# Editing a nanobody against a Bacillota protein

The target is a mannosyl-glycoprotein endo-beta-N-acetylglucosamidase-like domain-containing protein from Bacillota.

Target sequence: MEVNQYFYSLAKISAQKAAENGVHVDPKFIYTQWYIETGGFTSQLQATHHNLGGVTASDGSWRHFTDFIDFANYFGNYLTYYREDGMTNATSLYSYINALYNGGYFTADFNSYYGSVLQVFNTINF

Starting nanobody, numbered sequentially along the chain: QWQLVESGGGLVQAGGSLRLSCTASGFTYRIPLMGWYRQTAGNEREWVALITNKGFTLYADSVKGRFTISRDNAKNTVYLQMNSLKPEDTAVYYCTAVAEDEDGNPTEYWGQGTPVTVSS

Folding the sequences together gives this model.
């Protein structure tokens, strides 16, 4: 499937922001995560909050972003919260998802979540 | 009707410079992102640089330090200053713009391309 160039450009912005803080992740992993989280960029959370990653505010509600550029900048910094969970040099899709799991980003079964992400990743023509 | 109009391409010797420009017109809503791609014969398009309406810039590794993207939001015009050009920079350069509708739904638009030839 063809990559959505806008959302992939946003993933590149997030990856660069993370790299500025010493966290080196491939934007393809970020993009694929967002694809899964939004049901293919069709979710209500995306439409109403500009939130591609299911990020919560301190009160537990879904975090609202003014636009997708603000989200992408925030998400890059957000990934640094997983630094001690394996995110610092997550150079493979497996290590990226494993760091998210270790840090509690998702509570679903690891193999089920990773399997879904891997399937989507292998179908995207970046 | 919308338009993306590129200019500034041409022939230049290696080590030389070119400045590309691209003006977006006919868009009803804001353009949060503009950028440049390039394509050589027989290859897929390669991303070169992007710039947001808030001034954030990002470059492909192959051009970092040699190319500078800039933007005039008032004119909806993006520029690519290309310095220290190499034969491998020879390509058709495409301007891109992402425009949002009133609901924030983005669509990516492409210019017709401007050819750049860097002779050795």
């Amino acid at each position: 499937m063809e990559v959505n160039q806008y959302f992939y450009s946003l993933a590149k912005i997030s990856a660069q922001k993370a790299a500025e803080n010493g966290v080196h992740v491939d934007p393809k992993f970020i993009y694929t995560q967002w694809y899964i989280e939004t049901g293919g960029f069709t979710s209500q959370l995306q439409a109403t909050h500009h939130n591609l990653g299911g990020v919560t505010a301190s009160d537990g509600s879904w975090r609202h972003f003014t636009d997708f550029i603000d989200f992408a900048n925030y998400f890059g910094n957000y990934l640094t919260y997983y630094r001690e969970d394996g995110m610092t040099n997550a150079t493979s899709l497996y290590s990226y998802i494993n760091a998210l799991y270790n840090g509690g980003y998702f509570t679903a079964d690891f193999n089920s979540y990773y399997g879904s992400v891997l399937q989507v990743f292998n179908t995207i023509n970046f | 009707q919308w338009q993306l109009v590129e200019s500034g391409g041409g022939l230049v010797q290696a080590g030389g410079s070119l400045r590309l420009s691209c003006t977006a017109s006919g868009f009803t809503y804001r353009i949060p992102l503009m950028g440049w791609y390039r394509q050589t014969a027989g290859n897929e398009r390669e991303w070169v640089a992007l710039i947001t309406n808030k001034g954030f810039t990002l470059y492909a590794d192959s051009v970092k330090g040699r190319f500078t993207i800039s933007r005039d939001n008032a004119k909806n015009t993006v520029y690519l200053q290309m310095n220290s050009l190499k034969p491998e920079d020879t390509a058709v350069y495409y301007c891109t713009a992402v425009a949002e509708d009133e609901d924030g739904n983005p669509t990516e638009y492409w210019g017709q391309g401007t050819p750049v030839t860097v002779s050795s």

All structures and effects on binding described here are computed predictions, not laboratory measurements.

## F56L

The binder's Phe56, in CDR2, rests against target Ile13. What happens when leucine replaces the ring?

The edit is predicted to be tolerated, ranking about level with the starting design, which remains the parent. Leu56 still meets Ile13, suggesting that this hydrophobic contact does not require an aromatic side chain.

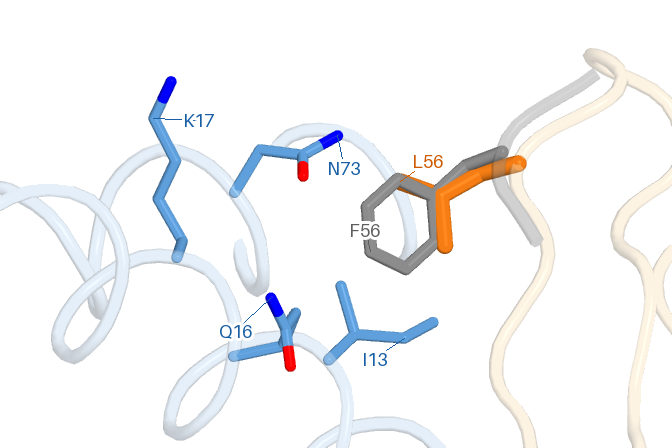
F56L near target Ile13, Gln16 and Lys17, with the old side chain in gray, the new one in orange and target residues in blue. Here and below, any dashes link polar atoms that lie close in one sampled model; the text follows the consensus of the predictions, so the two can differ.

## K54S

Lys54 in the binder's CDR2 forms salt bridges with target Asp67 and Asp70. How does a serine fare there?

Computed binding goes down sharply. The variant cannot be placed on the target with confidence, so its contacts are unknown. A short, neutral serine cannot form salt bridges, and the starting interface may depend on that attraction.

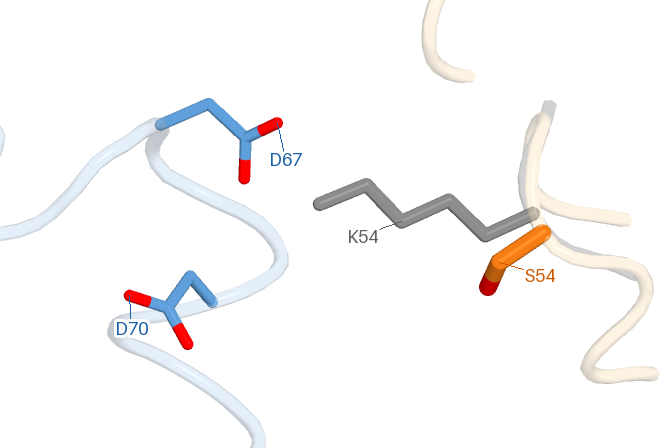
K54S beside target Asp67 and Asp70.

## R30N

The binder's Arg30, in CDR1, has no consistent contact with the target. What does changing it to asparagine do?

This variant scores far below the parent and has no reliable binding pose. Direct contacts do not explain the drop. Arginine might support the loop's shape or attract acidic target residues from a distance.

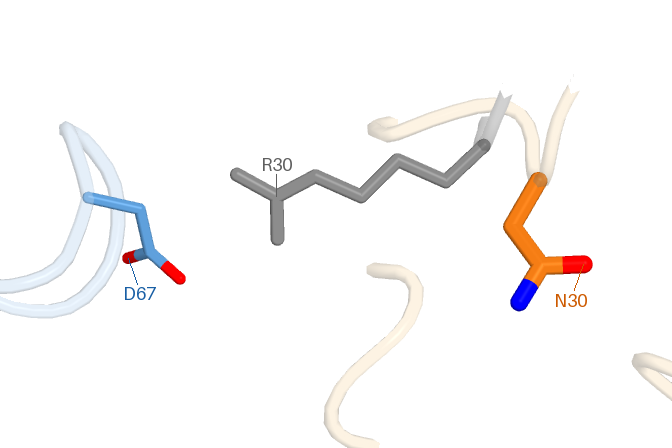
R30N with target Asp67.

## L33D/G104A

In the binder, Leu33 of CDR1 lies against target Tyr6 and Ser9, while Gly104 of CDR3 grazes target Phe68. What if they become aspartate and alanine?

The pair is predicted to be severely damaging, and the binder's placement becomes uncertain. Burying a charge where leucine sat could be costly, or alanine could strain a loop that needs glycine's flexibility. The two effects cannot be separated here.

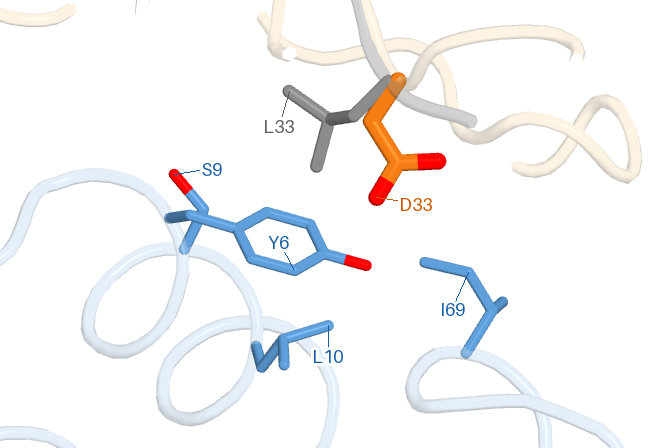
L33D, overlaid on the parent's pose, among target Tyr6, Ser9, Leu10 and Ile69.

## P106W

Pro106 in the binder's CDR3 sits against the rings of target Tyr6 and Phe7. How does tryptophan compare?

It ranks far lower, and no dependable complex emerges. Although aromatic rings often pair well, tryptophan may be too large for this spot, and it lacks proline's constraint on the backbone.

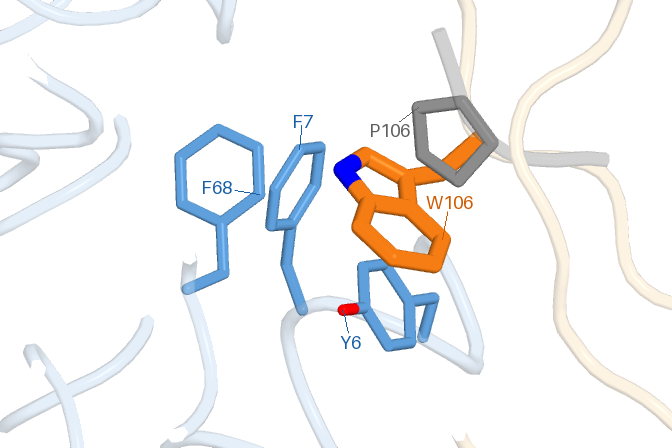
P106W, overlaid on the parent's pose, with target Tyr6, Phe7 and Phe68.

## P106L

What happens when the same binder proline, next to target Tyr6 and Phe7, becomes leucine?

Computed binding again goes down steeply, leaving the pose unresolved. Two hydrophobic replacements of different sizes both fare poorly, so proline's compact ring or its hold on the loop probably matters more than hydrophobicity alone.

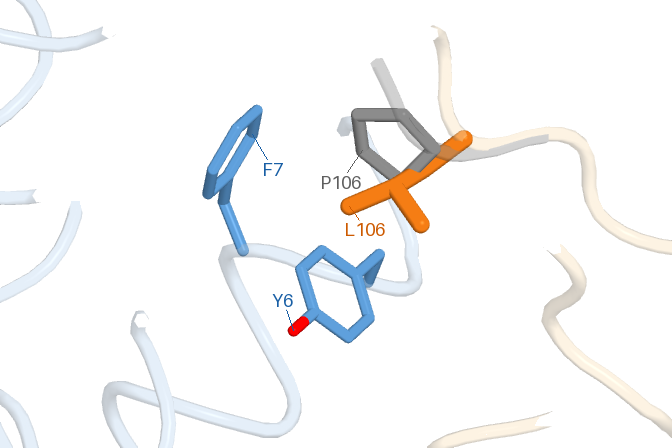
P106L beside target Tyr6 and Phe7.

## L50F/L58E

Two leucines in the binder's CDR2 line a target helix, Leu50 touching Ser9 and Ile13, and Leu58 touching Lys12 and Gln16. What is the effect of phenylalanine at 50 with glutamate at 58?

The variant scores far below the parent, with no trustworthy pose. Glutamate could in principle pair with Lys12, but crowding by the ring or the loss of a nonpolar surface may outweigh that. Either edit could be responsible.

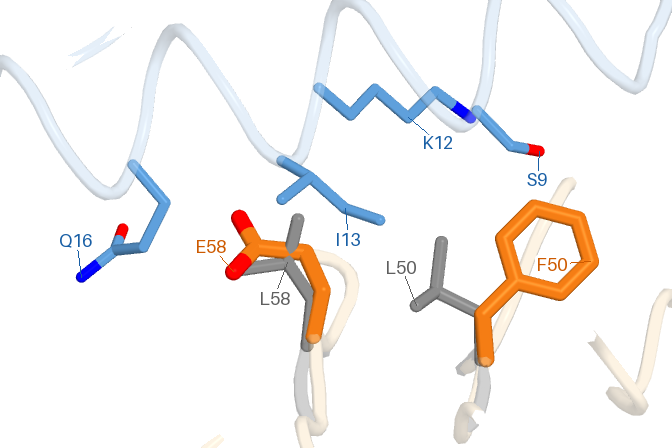
L50F/L58E, overlaid on the parent's pose, along target Ser9, Lys12, Ile13 and Gln16.

## V98M

Val98 in the binder's CDR3 contacts target Tyr6. What does methionine do in its place?

Computed binding goes up greatly, and this variant becomes the parent. Met98 touches target Gln5 as well as Tyr6, probably because its longer, flexible chain reaches surface that valine cannot.

Other contacts shift too. The binder gains hydrogen bonds from Glu100 to target His50 and from the Thr57 backbone to target Gln16, and its Leu58 now meets target Ile13. Binder Lys54 loses its salt bridge with target Asp67. Some of the benefit may come from this wider resettling.

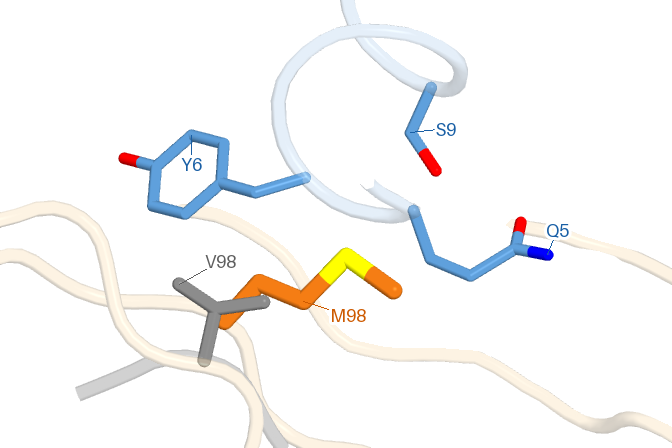
V98M with target Gln5, Tyr6 and Ser9.

## L50Q

In the parent carrying V98M, Leu50 of CDR2 leans on target Ser9. How does glutamine, a polar residue of similar size, compare?

The edit is predicted to be strongly damaging. Gln50 hydrogen bonds to both the side chain and the backbone of Ser9, but binder Thr57 loses its bond to target Gln16, and binder Glu100 leaves target Phe68. The new hydrogen bonds may not repay the cost of taking a polar group out of water.

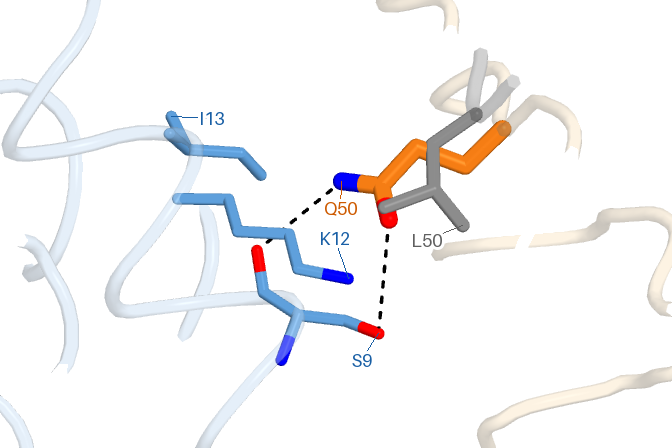
L50Q facing target Ser9, Lys12 and Ile13.

## L58V

The binder's Leu58, in CDR2, now spans target Lys12, Ile13 and Gln16. What follows from shortening it to valine?

The variant ranks higher, so L58V joins V98M in the parent. Val58 keeps the same partners, while binder Leu33 and Thr52 gain contact with target Ile13 and binder Leu50 with target Lys12. The smaller side chain may let the binder settle closer to the helix. That apparently outweighs the loss of hydrogen bonds from binder Thr57 to target Gln16 and from binder Glu108 to the backbone of target Tyr6.

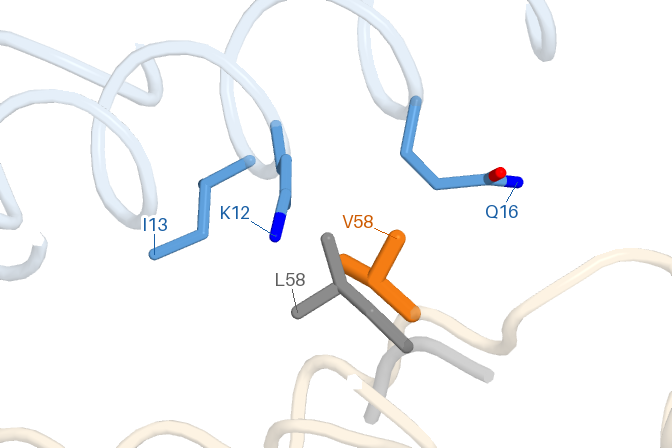
L58V against target Lys12, Ile13 and Gln16.

## L33F

Leu33 in the binder's CDR1 touches target Ile13 in this parent. What if it becomes phenylalanine?

Computed binding goes down. The ring reaches target Tyr6, Ser9, Leu10 and Ile69, yet binder Glu100 loses its hydrogen bond to target His50 and its contact with Phe68. The added bulk may buy local packing at the price of displacing CDR3.

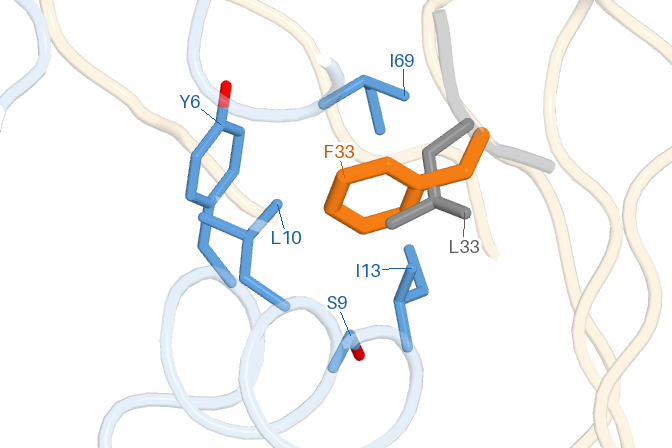
L33F among target Tyr6, Ser9, Leu10, Ile13 and Ile69.

## P32D/K54R

The binder's Pro32, in CDR1, now lies against target Ile69, and its Lys54, in CDR2, no longer has a steady partner. How do aspartate at 32 and arginine at 54 fare together?

The pair is predicted to be advantageous, and both edits pass into the parent. Asp32 keeps the Ile69 contact and hydrogen bonds to target Tyr6, despite lying near the like charge of target Asp67. Arg54 only brushes target Ile69 and Asp70, and binder Leu33 shifts from target Ile13 to Ser9. The new hydrogen bond is a plausible contributor, though neither edit is tested alone.

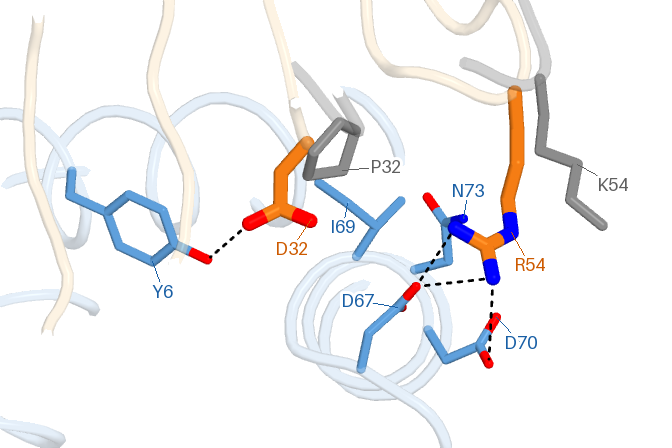
P32D/K54R with target Tyr6, Asp67, Ile69 and Asp70.

## D32I

The binder's Asp32 bonds to target Tyr6, touches Ile69 and sits close to the negative Asp67. What does an uncharged isoleucine do at this CDR1 position?

It scores below the parent. Ile32 retains the Ile69 contact, but its side chain cannot hydrogen bond to Tyr6. Binder Leu33 regains target Ile13, while binder Met98 parts from target Gln5 and binder Glu100 from target His50 and Phe68. The polar link seems to be worth more than relief from charge repulsion.

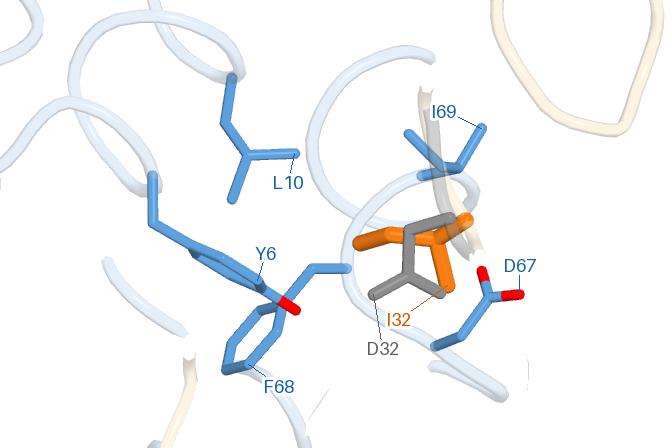
D32I near target Tyr6, Asp67, Phe68 and Ile69.

## F56G

Phe56 in the binder's CDR2 now covers target Ile13, Gln16, Lys17 and Glu20. What happens when glycine removes the side chain altogether?

Computed binding is essentially unchanged, and the parent keeps Phe56. Gly56 makes no lasting contact, while binder Arg54 settles against target Asp70. Together with the earlier leucine variant, this suggests that the ring adds little despite the surface it covers.

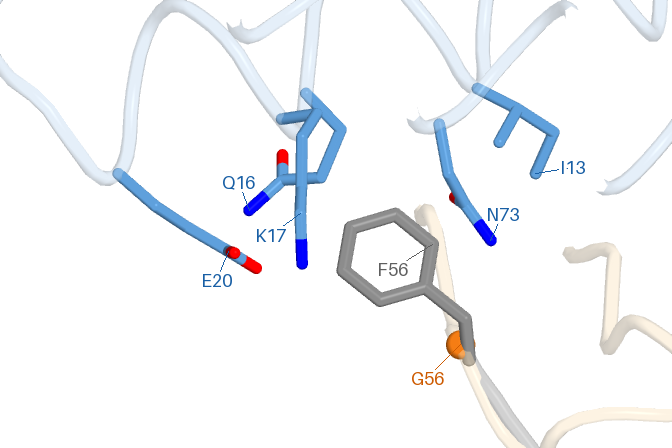
F56G beside target Ile13, Gln16, Lys17 and Glu20.

## D32N/L50F

In the binder, Asp32 of CDR1 bonds to target Tyr6 and touches Ile69, and Leu50 of CDR2 meets target Ser9 and Lys12. What if they become asparagine and phenylalanine?

The variant ranks far lower than the parent. Asn32 preserves the Tyr6 bond and the Ile69 contact, but Phe50 touches only Ser9. Binder Met98 and Glu108 both lose target Gln5, and Met98 takes over from binder Leu33 at Ser9. Crowding by Phe50 is a reasonable suspect, since both variants containing it fare very poorly, but neither isolates it.

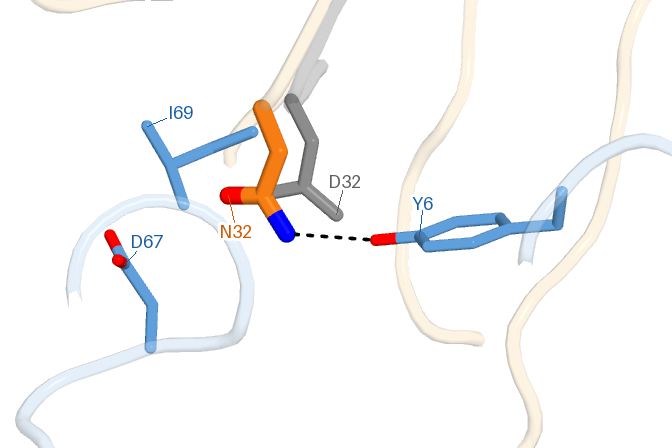
D32N with target Tyr6, Asp67 and Ile69.

## P32D/K54R/L58V/V98M

The best design overall carries these four edits. It scores far above the starting nanobody, and its interface is predicted with confidence.

Final sequence: QWQLVESGGGLVQAGGSLRLSCTASGFTYRIDLMGWYRQTAGNEREWVALITNRGFTVYADSVKGRFTISRDNAKNTVYLQMNSLKPEDTAVYYCTAMAEDEDGNPTEYWGQGTPVTVSS

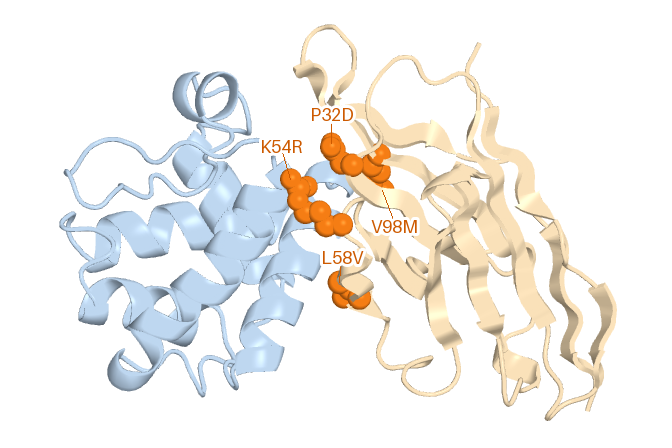
The whole final complex, with the target in pale blue, the binder in pale orange and the side chains that differ from the start as orange spheres.

## What does this target want from a binder?

The predictions favor closely fitted nonpolar side chains along the target helix from Gln5 to Gln16. In the binder, that means a long, flexible Met98 and a compact Pro106 around target Tyr6, leucines at 33 and 50 near target Ser9, and a small Val58 farther along. They also favor a hydrogen-bonding residue at binder position 32, with aspartate doing well alongside Arg54. Binder Tyr37, Trp47, Thr52, Glu100 and Glu108 complete the modelled interface but are never edited, while position 56 accepts much smaller residues.

The predictions argue against removing the binder's positive charges at 30 and 54, at least in the starting design, and against replacing Pro106, putting glutamine at 50 or adding aromatic bulk at 33 and possibly 50. Extra contacts at an edited residue do not ensure better computed binding, especially when CDR3 loses contact with target His50 or Phe68.